# Side-chain edits in a minibinder modelled against a putative lactoylglutathione lyase-related enzyme

The target was a putative enzyme related to lactoylglutathione lyase, from the Terrabacteria group. Its site comprised a glutamate-rich stretch of strand, the loop and helix that followed it, and nearby strand residues.

Target sequence: MTIQQMANVGIVVDDLKAAVAFFIELGMELEGEAEIEGAWADRAVGLDGIRCGVAMMATPDGHGRLELSQYHSPALLPSPRNQPHNILGTHRVMYMVDDIDDTIARLRRHGGELIGEVAQFGENTRLCYFRGPAGIIIGLAEYK

Starting minibinder, 80 residues: GKPLKHFKIKFEFNLLKGKTFNLVFDGEFEDDDDVFEKVFDKFYKQFDKQSEQAPEPFTDEDLDKALKFLKRVYGLPVNN

Predicted starting complex, target first:
């Protein structure tokens, strides 16, 4: 038996509207939104009384997908927002972009922040790490 | 015994060319299996109805996009 595909990456956020705007500015498309409650959701997630907003975001090539969710109930549990790269269990997603400097500038207007520096690898690759919604870390890479 | 559970789902589907399609399902049921069947039935009926009322008819590509989003929300397989 084998997996068929990675369907999406789920990210819990505390401000769904702001997170959607951030990822639209990064270059993703909003496929749709839902407000969900009911016993099915409770059983699937393993919580009681879920009320949750969801937004599905896709990359232009259709291969990458995020499921952003904001829990109205039960209340969000706090998470430290400035965790370093070496925190146990943290995931990161790397996005290939056409213009890393322009992308950094645009995402800053949506509350993002460069974590380190833009690094050069070989002749053709530049990359960096960026703090996004809910304090997540994303990667940005430019190949020319 | 299981009491009746409230089941409310509001979808806003982003179709192609800036078109949108909206679906609301709001009811009380004992069993999730009935809800899934009825949500998909309502999806198809409302998609056709809203397409007929839209300035431009929804296309097969719009339907495919909307159906994939609905399936992903429910964790169902999405095949090409």
């Amino acid at each position: 038996m084998t997996i068929q595909q990675m369907a999406n990456v789920g990210i819990v956020v505390d401000d769904l509207k702001a997170a959607v705007a951030f990822f639209i500015e990064l270059g993703m498309e909003l496929e749709g939104e839902a407000e969900i409650e009911g016993a099915w959701a409770d059983r699937a997630v393993g919580l009681d009384g879920i009320r949750c907003g969801v937004a599905m975001m896709a990359t232009p090539d259709g291969h990458g997908r995020l499921e952003l969710s904001q829990y109205h109930s039960p209340a969000l549990l706090p998470s430290p927002r400035n965790q370093p790269h070496n925190i146990l269990g943290t995931h990161r997603v790397m996005y290939m972009v056409d213009d890393i400097d322009d992308t950094i500038a645009r995402l800053r207007r949506h509350g993002g922040e460069l974590i380190g520096e833009v690094a050069q690898f070989g002749e053709n690759t530049r990359l960096c790490y960026f703090r996004g919604p809910a304090g997540i870390i994303i990667g940005l890479a430019e190949y020319k | 015994g299981k009491p009746l559970k409230h089941f409310k789902i509001k979808f806003e589907f982003n179709l192609l060319k800036g078109k949108t399609f909206n679906l609301v399902f709001d009811g009380e049921f004992e069993d999730d299996d009935d809800v899934f069947e009825k949500v998909f039935d309502k999806f198809y009926k409302q998609f056709d109805k809203q397409s007929e009322q839209a300035p431009e008819p929804f296309t097969d590509e719009d339907l495919d996009k909307a159906l994939k989003f609905l399936k992903r929300v429910y964790g169902l397989p999405v095949n090409n």

In the starting model, the binder's first strand paired with the target backbone at E31, E33, E35 and E37. Binder residues F7, F36 and Y74 gathered around target W40, while the binder's second helix reached target E29, M56 and R65. All structures were computed rather than measured, so every effect on binding is a prediction. Each step edited the incumbent, the best design up to that point, and all edits refer to binder positions.

## Step 1. E12P and V73K

With E12->P and V73->K, computed binding went down, and the starting design remained the incumbent. Binder E12, in the first strand, had formed a backbone hydrogen bond with target E33, while V73 in the second helix had grazed target I36 and W40. The variant could not be placed reliably, leaving its contacts unknown. Proline lacks the amide hydrogen used in strand pairing, and lysine would bring charge near nonpolar groups, so either edit might have been responsible.

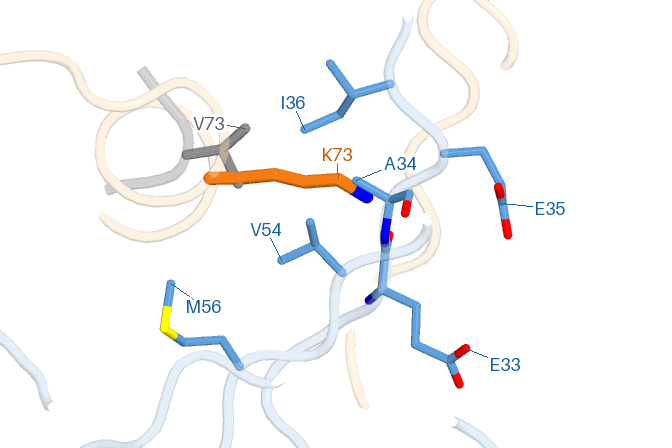
V73->K in the variant overlaid on the earlier pose, with the old side chain gray, the new one orange and target residues, including A34, I36 and M56, blue. The close-ups each come from a single predicted structure, whose polar contacts are dashed; the discussion ignores those that don't recur across predictions.

## Step 2. L16N

The edit L16->N left computed binding about level and was not kept. Neither side chain at this first-strand position engaged the target consistently. Salt bridges appeared elsewhere, from binder D31 to target R43 and from binder R72 to target E31, without evident benefit.

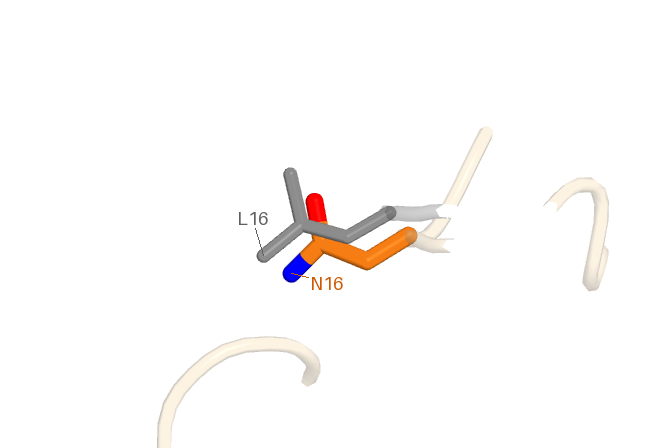
L16->N, with no target residue near enough to be drawn.

## Step 3. F11A

The F11->A variant was superior by the score and became the incumbent. Alanine in the first strand still rested against target A34, as phenylalanine had, and binder F7 gained contact with target I36. A methyl group apparently sufficed here, and removing the ring may have let the paired strands settle together more easily.

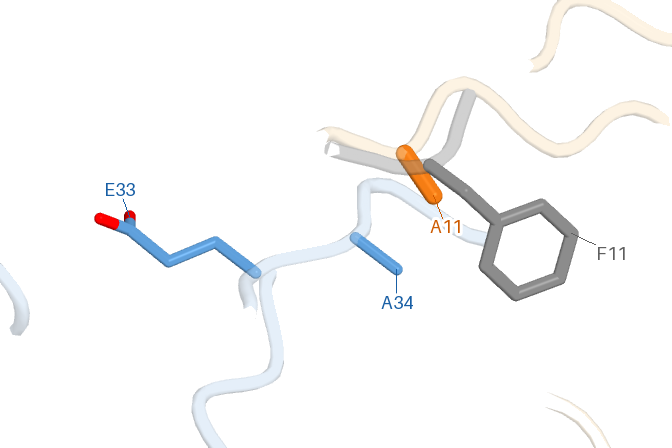
F11->A beside target E33 and A34.

## Step 4. R72K

After R72->K, computed binding went down, so arginine stayed. In the incumbent, this second-helix residue formed a salt bridge with target E31 and lay against target R65 despite their shared positive charge. Lysine preserved those interactions and also touched target M56. The contacts did not explain the decline.

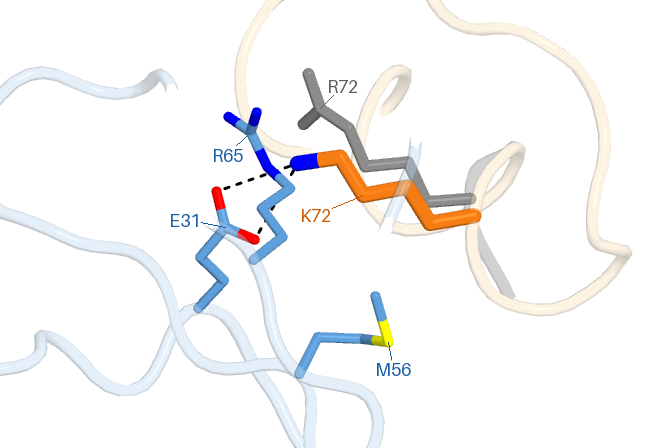
R72->K with target E31, M56 and R65.

## Step 5. I9E and F36I

Combining I9->E with F36->I gave a design that was inferior by the score and was set aside. Binder I9, in the first strand, had packed against target A34 and I36, which glutamate only brushed. In the first helix, isoleucine lost the contact that binder F36 had made with target W40, and binder F7 also parted from target I36. Both edits thinned the nonpolar packing, a plausible cause, although their shares could not be separated.

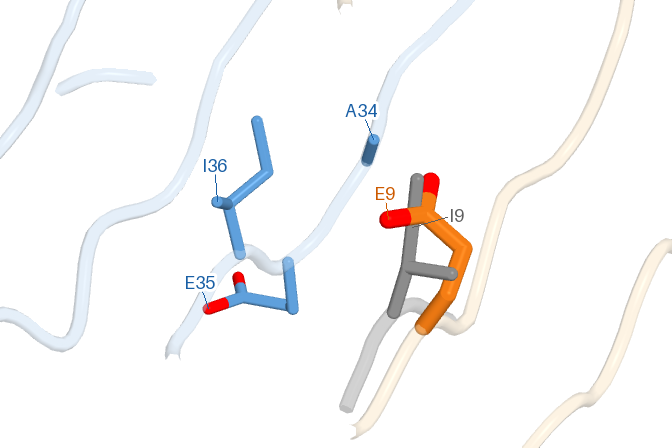
I9->E next to target A34, E35 and I36.

## Step 6. Y74F

With Y74->F, computed binding went up, and the edit was carried forward. Both rings leaned on target W40 from the binder's second helix. Because the residues differ only by a hydroxyl, the result suggested that a wholly nonpolar ring suited this spot, perhaps because a hydroxyl is costly to withdraw from water.

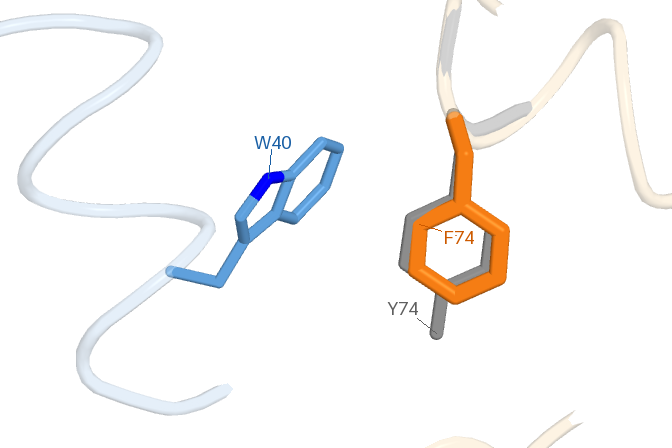
Y74->F alongside target W40.

## Step 7. F13I and F29Y

The pair F13->I and F29->Y proved superior by the score, and both entered the incumbent. Binder position 13 made only glancing contact with target E31 and G32 before and after. In the second strand, binder F29 had lacked a lasting target contact, whereas tyrosine formed a hydrogen bond to the backbone of target W40. Binder D32 also came against that tryptophan, while binder H6 lost its packing with target E37. The new hydrogen bond offered a possible explanation, but neither edit was tested alone.

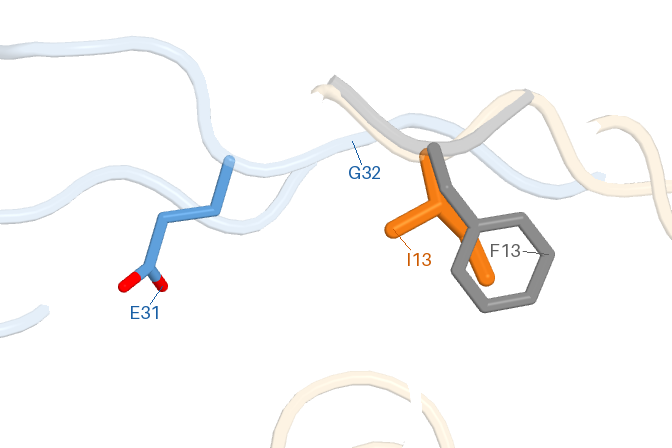
F13->I near target E31 and G32.

## Step 8. K5R and I9K

When K5->R and I9->K were made in the first strand, computed binding went down sharply, and both were discarded. Arginine kept the original lysine's contact with target A39. At binder position 9, however, lysine gave up the packing on target A34 and I36. Binder F7 also left target I36, and binder K8 lost its backbone hydrogen bond with target E37. Together with step 5, this hinted that position 9 tolerated neither charge well.

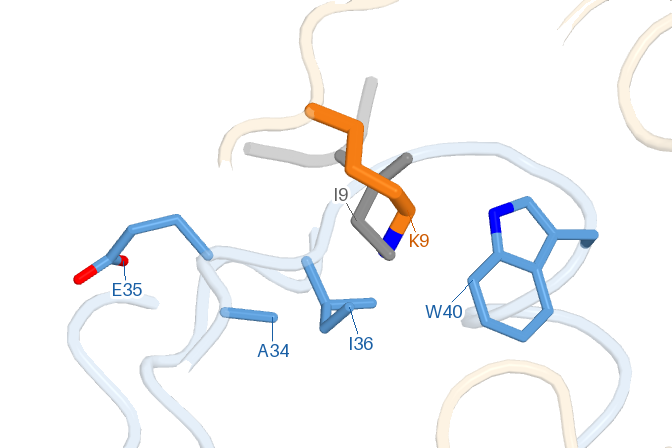
I9->K with target A34, E35, I36 and W40.

## Step 9. E12K and V35L

Following E12->K and V35->L, computed binding went up, and this variant became the incumbent. Binder K12 retained the backbone hydrogen bond with target E33. In the first helix, leucine lay against target W40 as valine had, while binder D32 ceased to do so. Lysine might have complemented the acidic target strand, or leucine might have covered the tryptophan better, but the contacts did not distinguish these possibilities.

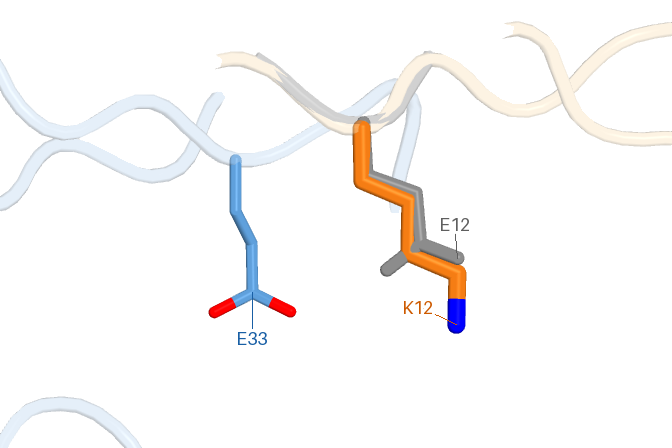
E12->K opposite target E33.

## Step 10. A11H and K65R

The variant bearing A11->H and K65->R was far inferior by the score and was dropped. Arginine in the second helix maintained the salt bridge to target E29, and histidine still touched target A34. Neighboring strand contacts disappeared, however: binder F7 with target I36, binder I9 with target A34, and the backbone bond from binder K8 to target E37. Crowding at binder position 11 would fit both this result and step 3, though the histidine's effect was not isolated.

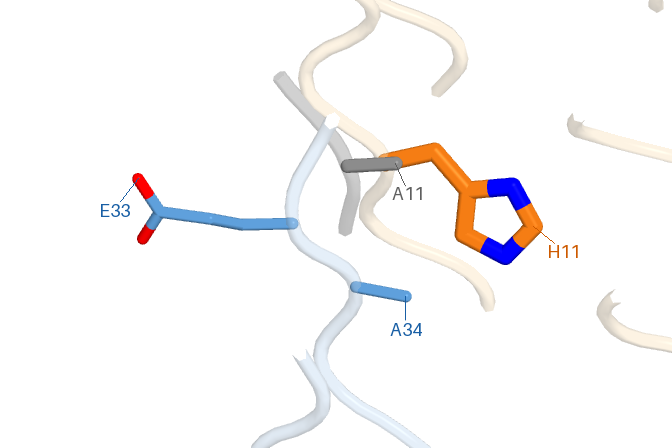
A11->H beside target E33 and A34.

## Step 11. K10I and I13A

Introducing K10->I and I13->A made little difference to computed binding, and the incumbent stood. Binder position 10 kept its hydrogen bond with target E35, which involved only backbone atoms. Alanine, like isoleucine, merely skimmed target E31 and G32, and binder R72 gained a salt bridge with target E31. Neither edited side chain appeared critical.

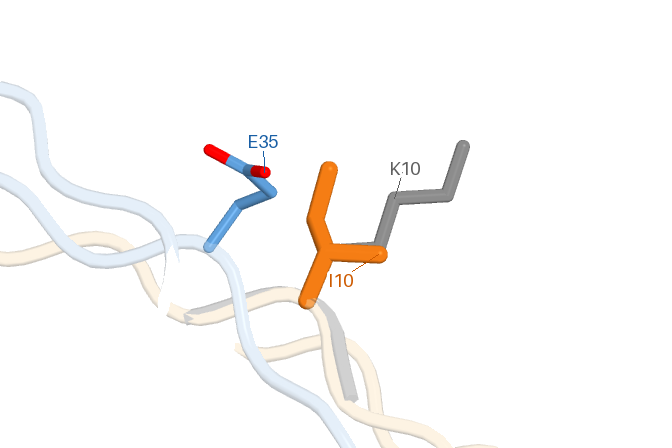
K10->I next to target E35.

## Step 12. K8L and F74Y

With K8->L and F74->Y, computed binding went down, and neither edit was retained. Leucine still touched target E37 but lacked the backbone hydrogen bond to it. Tyrosine kept contact with target W40, reached target A34 and I36, and bonded to the backbone of target E35. Meanwhile, binder K5 and H6 lost their contacts with target A39. The direction agreed with step 6 despite the tyrosine's added contacts, although weaker strand pairing could also have contributed.

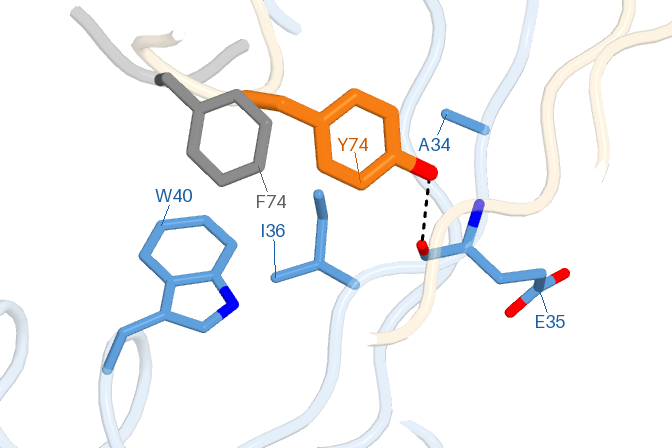
F74->Y among target A34, E35, I36 and W40.

## Step 13. K12E and L23F

The design with K12->E and L23->F was comparable to the incumbent by the score and did not replace it. The backbone bond from binder position 12 to target E33 persisted, and neither residue at second-strand position 23 held a stable target contact. Unless the edits offset each other, charge at position 12 mattered little, which pointed indirectly to V35->L as the useful edit of step 9.

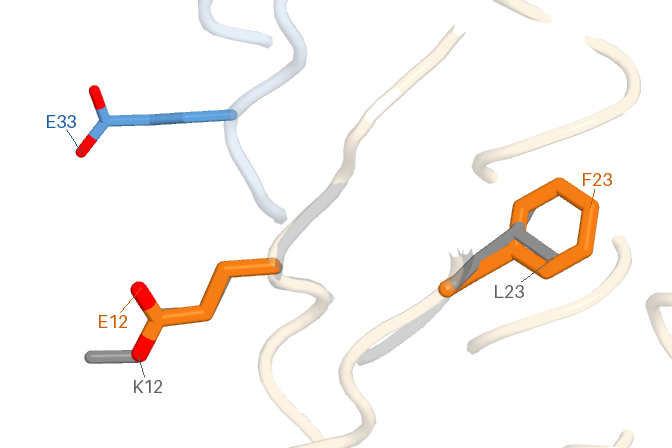
K12->E and L23->F, shown with target E33.

## Step 14. K5I and R72Y

After K5->I and R72->Y, computed binding went down steeply, leaving the incumbent in place. Binder position 5 exchanged target A39 for W40. Tyrosine lay against target A7, M56 and R65 and formed a hydrogen bond with that arginine. Both edits removed like-charge pairings, yet binder H6 lost its backbone bond with target A39, and binder F7 and I9 lost target I36 and A34, respectively. Disturbance of the first strand may have outweighed any local gain.

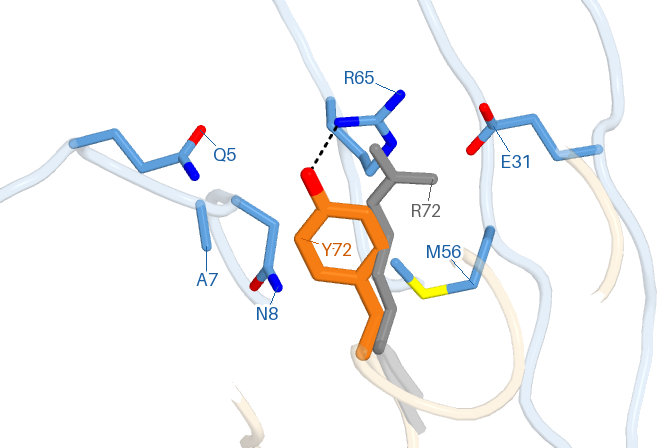
R72->Y with target residues including A7, E31, M56 and R65.

## Step 15. I9E and F69V

Together, I9->E and F69->V were markedly inferior by the score and were rejected. The binder shifted, and its glutamate left target A34 and I36 for G38 and W40, bonding to the target backbone at W40 and A41. In the second helix, binder F69 had covered target E31, G32, E33 and M56, whereas valine scarcely reached the target. The strand pairing slid by two residues, so that binder K8 faced target A39 and binder K10 faced target E37. One or both original side chains probably helped to hold the register.

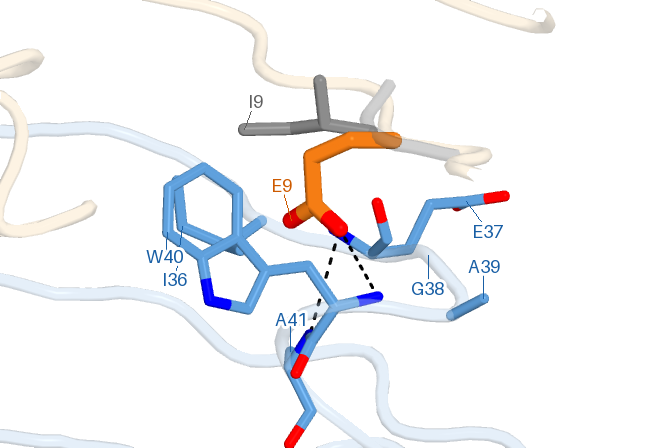
I9->E with the earlier binder overlaid on the new pose, showing target I36 through A41.

## Step 16. F7M and V73L

With F7->M and V73->L, computed binding was essentially unchanged, and the edits were not adopted. Methionine kept the first strand's contact with target W40 but traded target I36 for E37 and G38. Leucine, longer than valine, packed against target A34 and I36, while binder I9 lost both. One nonpolar side chain seemed to have substituted for another over this patch.

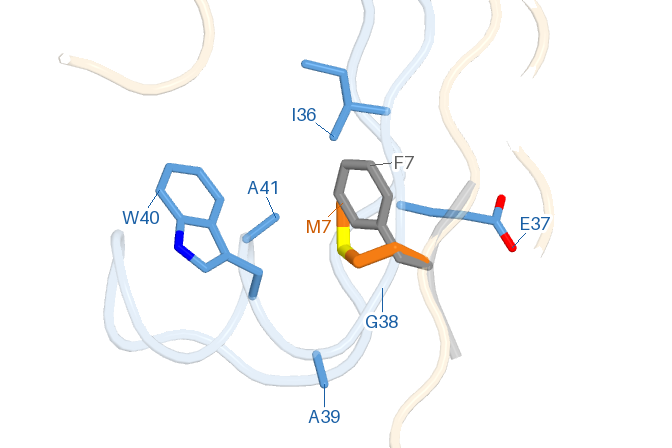
F7->M near target residues including I36, E37, G38 and W40.

## Step 17. V24T

The V24->T variant roughly tied with the incumbent by the score and was not carried forward. Neither valine nor the similarly shaped threonine made a persistent target contact from the second strand.

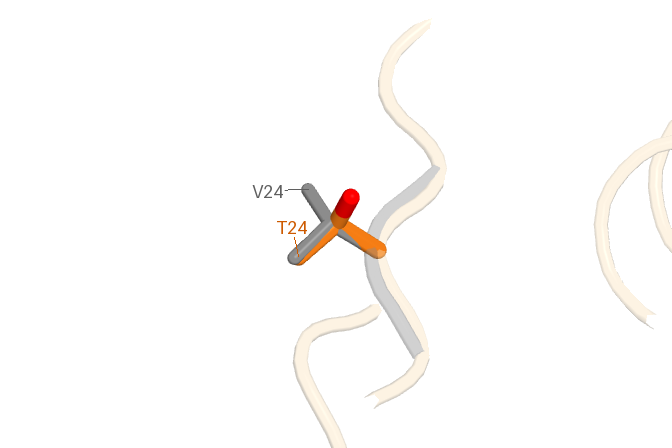
V24->T, with no target residue within drawing distance.

## The resulting design and the target's predicted preferences

The best design overall came from step 9 and carried F11->A, E12->K, F13->I, F29->Y, V35->L and Y74->F. It was far superior to the start by the score, and its interface was predicted with confidence.

Final sequence: GKPLKHFKIKAKINLLKGKTFNLVFDGEYEDDDDLFEKVFDKFYKQFDKQSEQAPEPFTDEDLDKALKFLKRVFGLPVNN

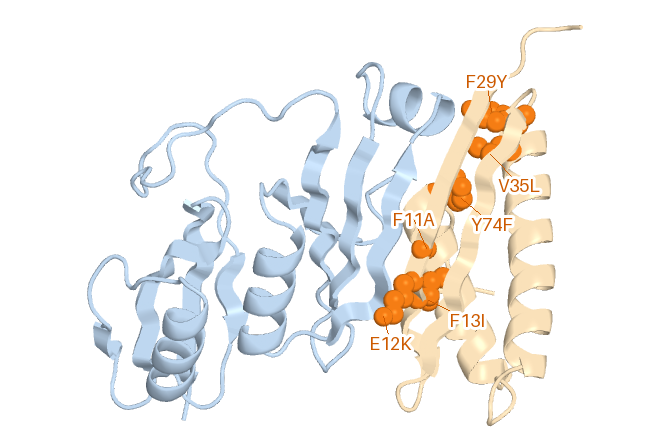
The whole final complex, with the target pale blue, the binder pale orange and side chains differing from the start as orange spheres.

The predictions favored a binder strand paired in register with the target backbone from E31 to A39, through binder positions 6, 8, 10, 12 and 14. Between these, they favored nonpolar side chains at 7 and 9 and a small alanine at 11. Target W40 was best served by nonpolar binder residues F7, L35, F36 and F74, with binder Y29 bonding to its backbone. Binder F69 spread a broad ring over the target strand and M56, while binder D32 and K65 formed salt bridges with target R43 and E29, respectively.

Single edits argued against phenylalanine at binder position 11, lysine at 72 and tyrosine at 74. Paired edits cautioned, less directly, against charge at 9, histidine at 11, proline at 12, lysine at 73 and smaller side chains at 36 or 69. Overall, the predictions favored intact strand pairing and nonpolar cover of target A34, I36 and W40 over new contacts made at their expense.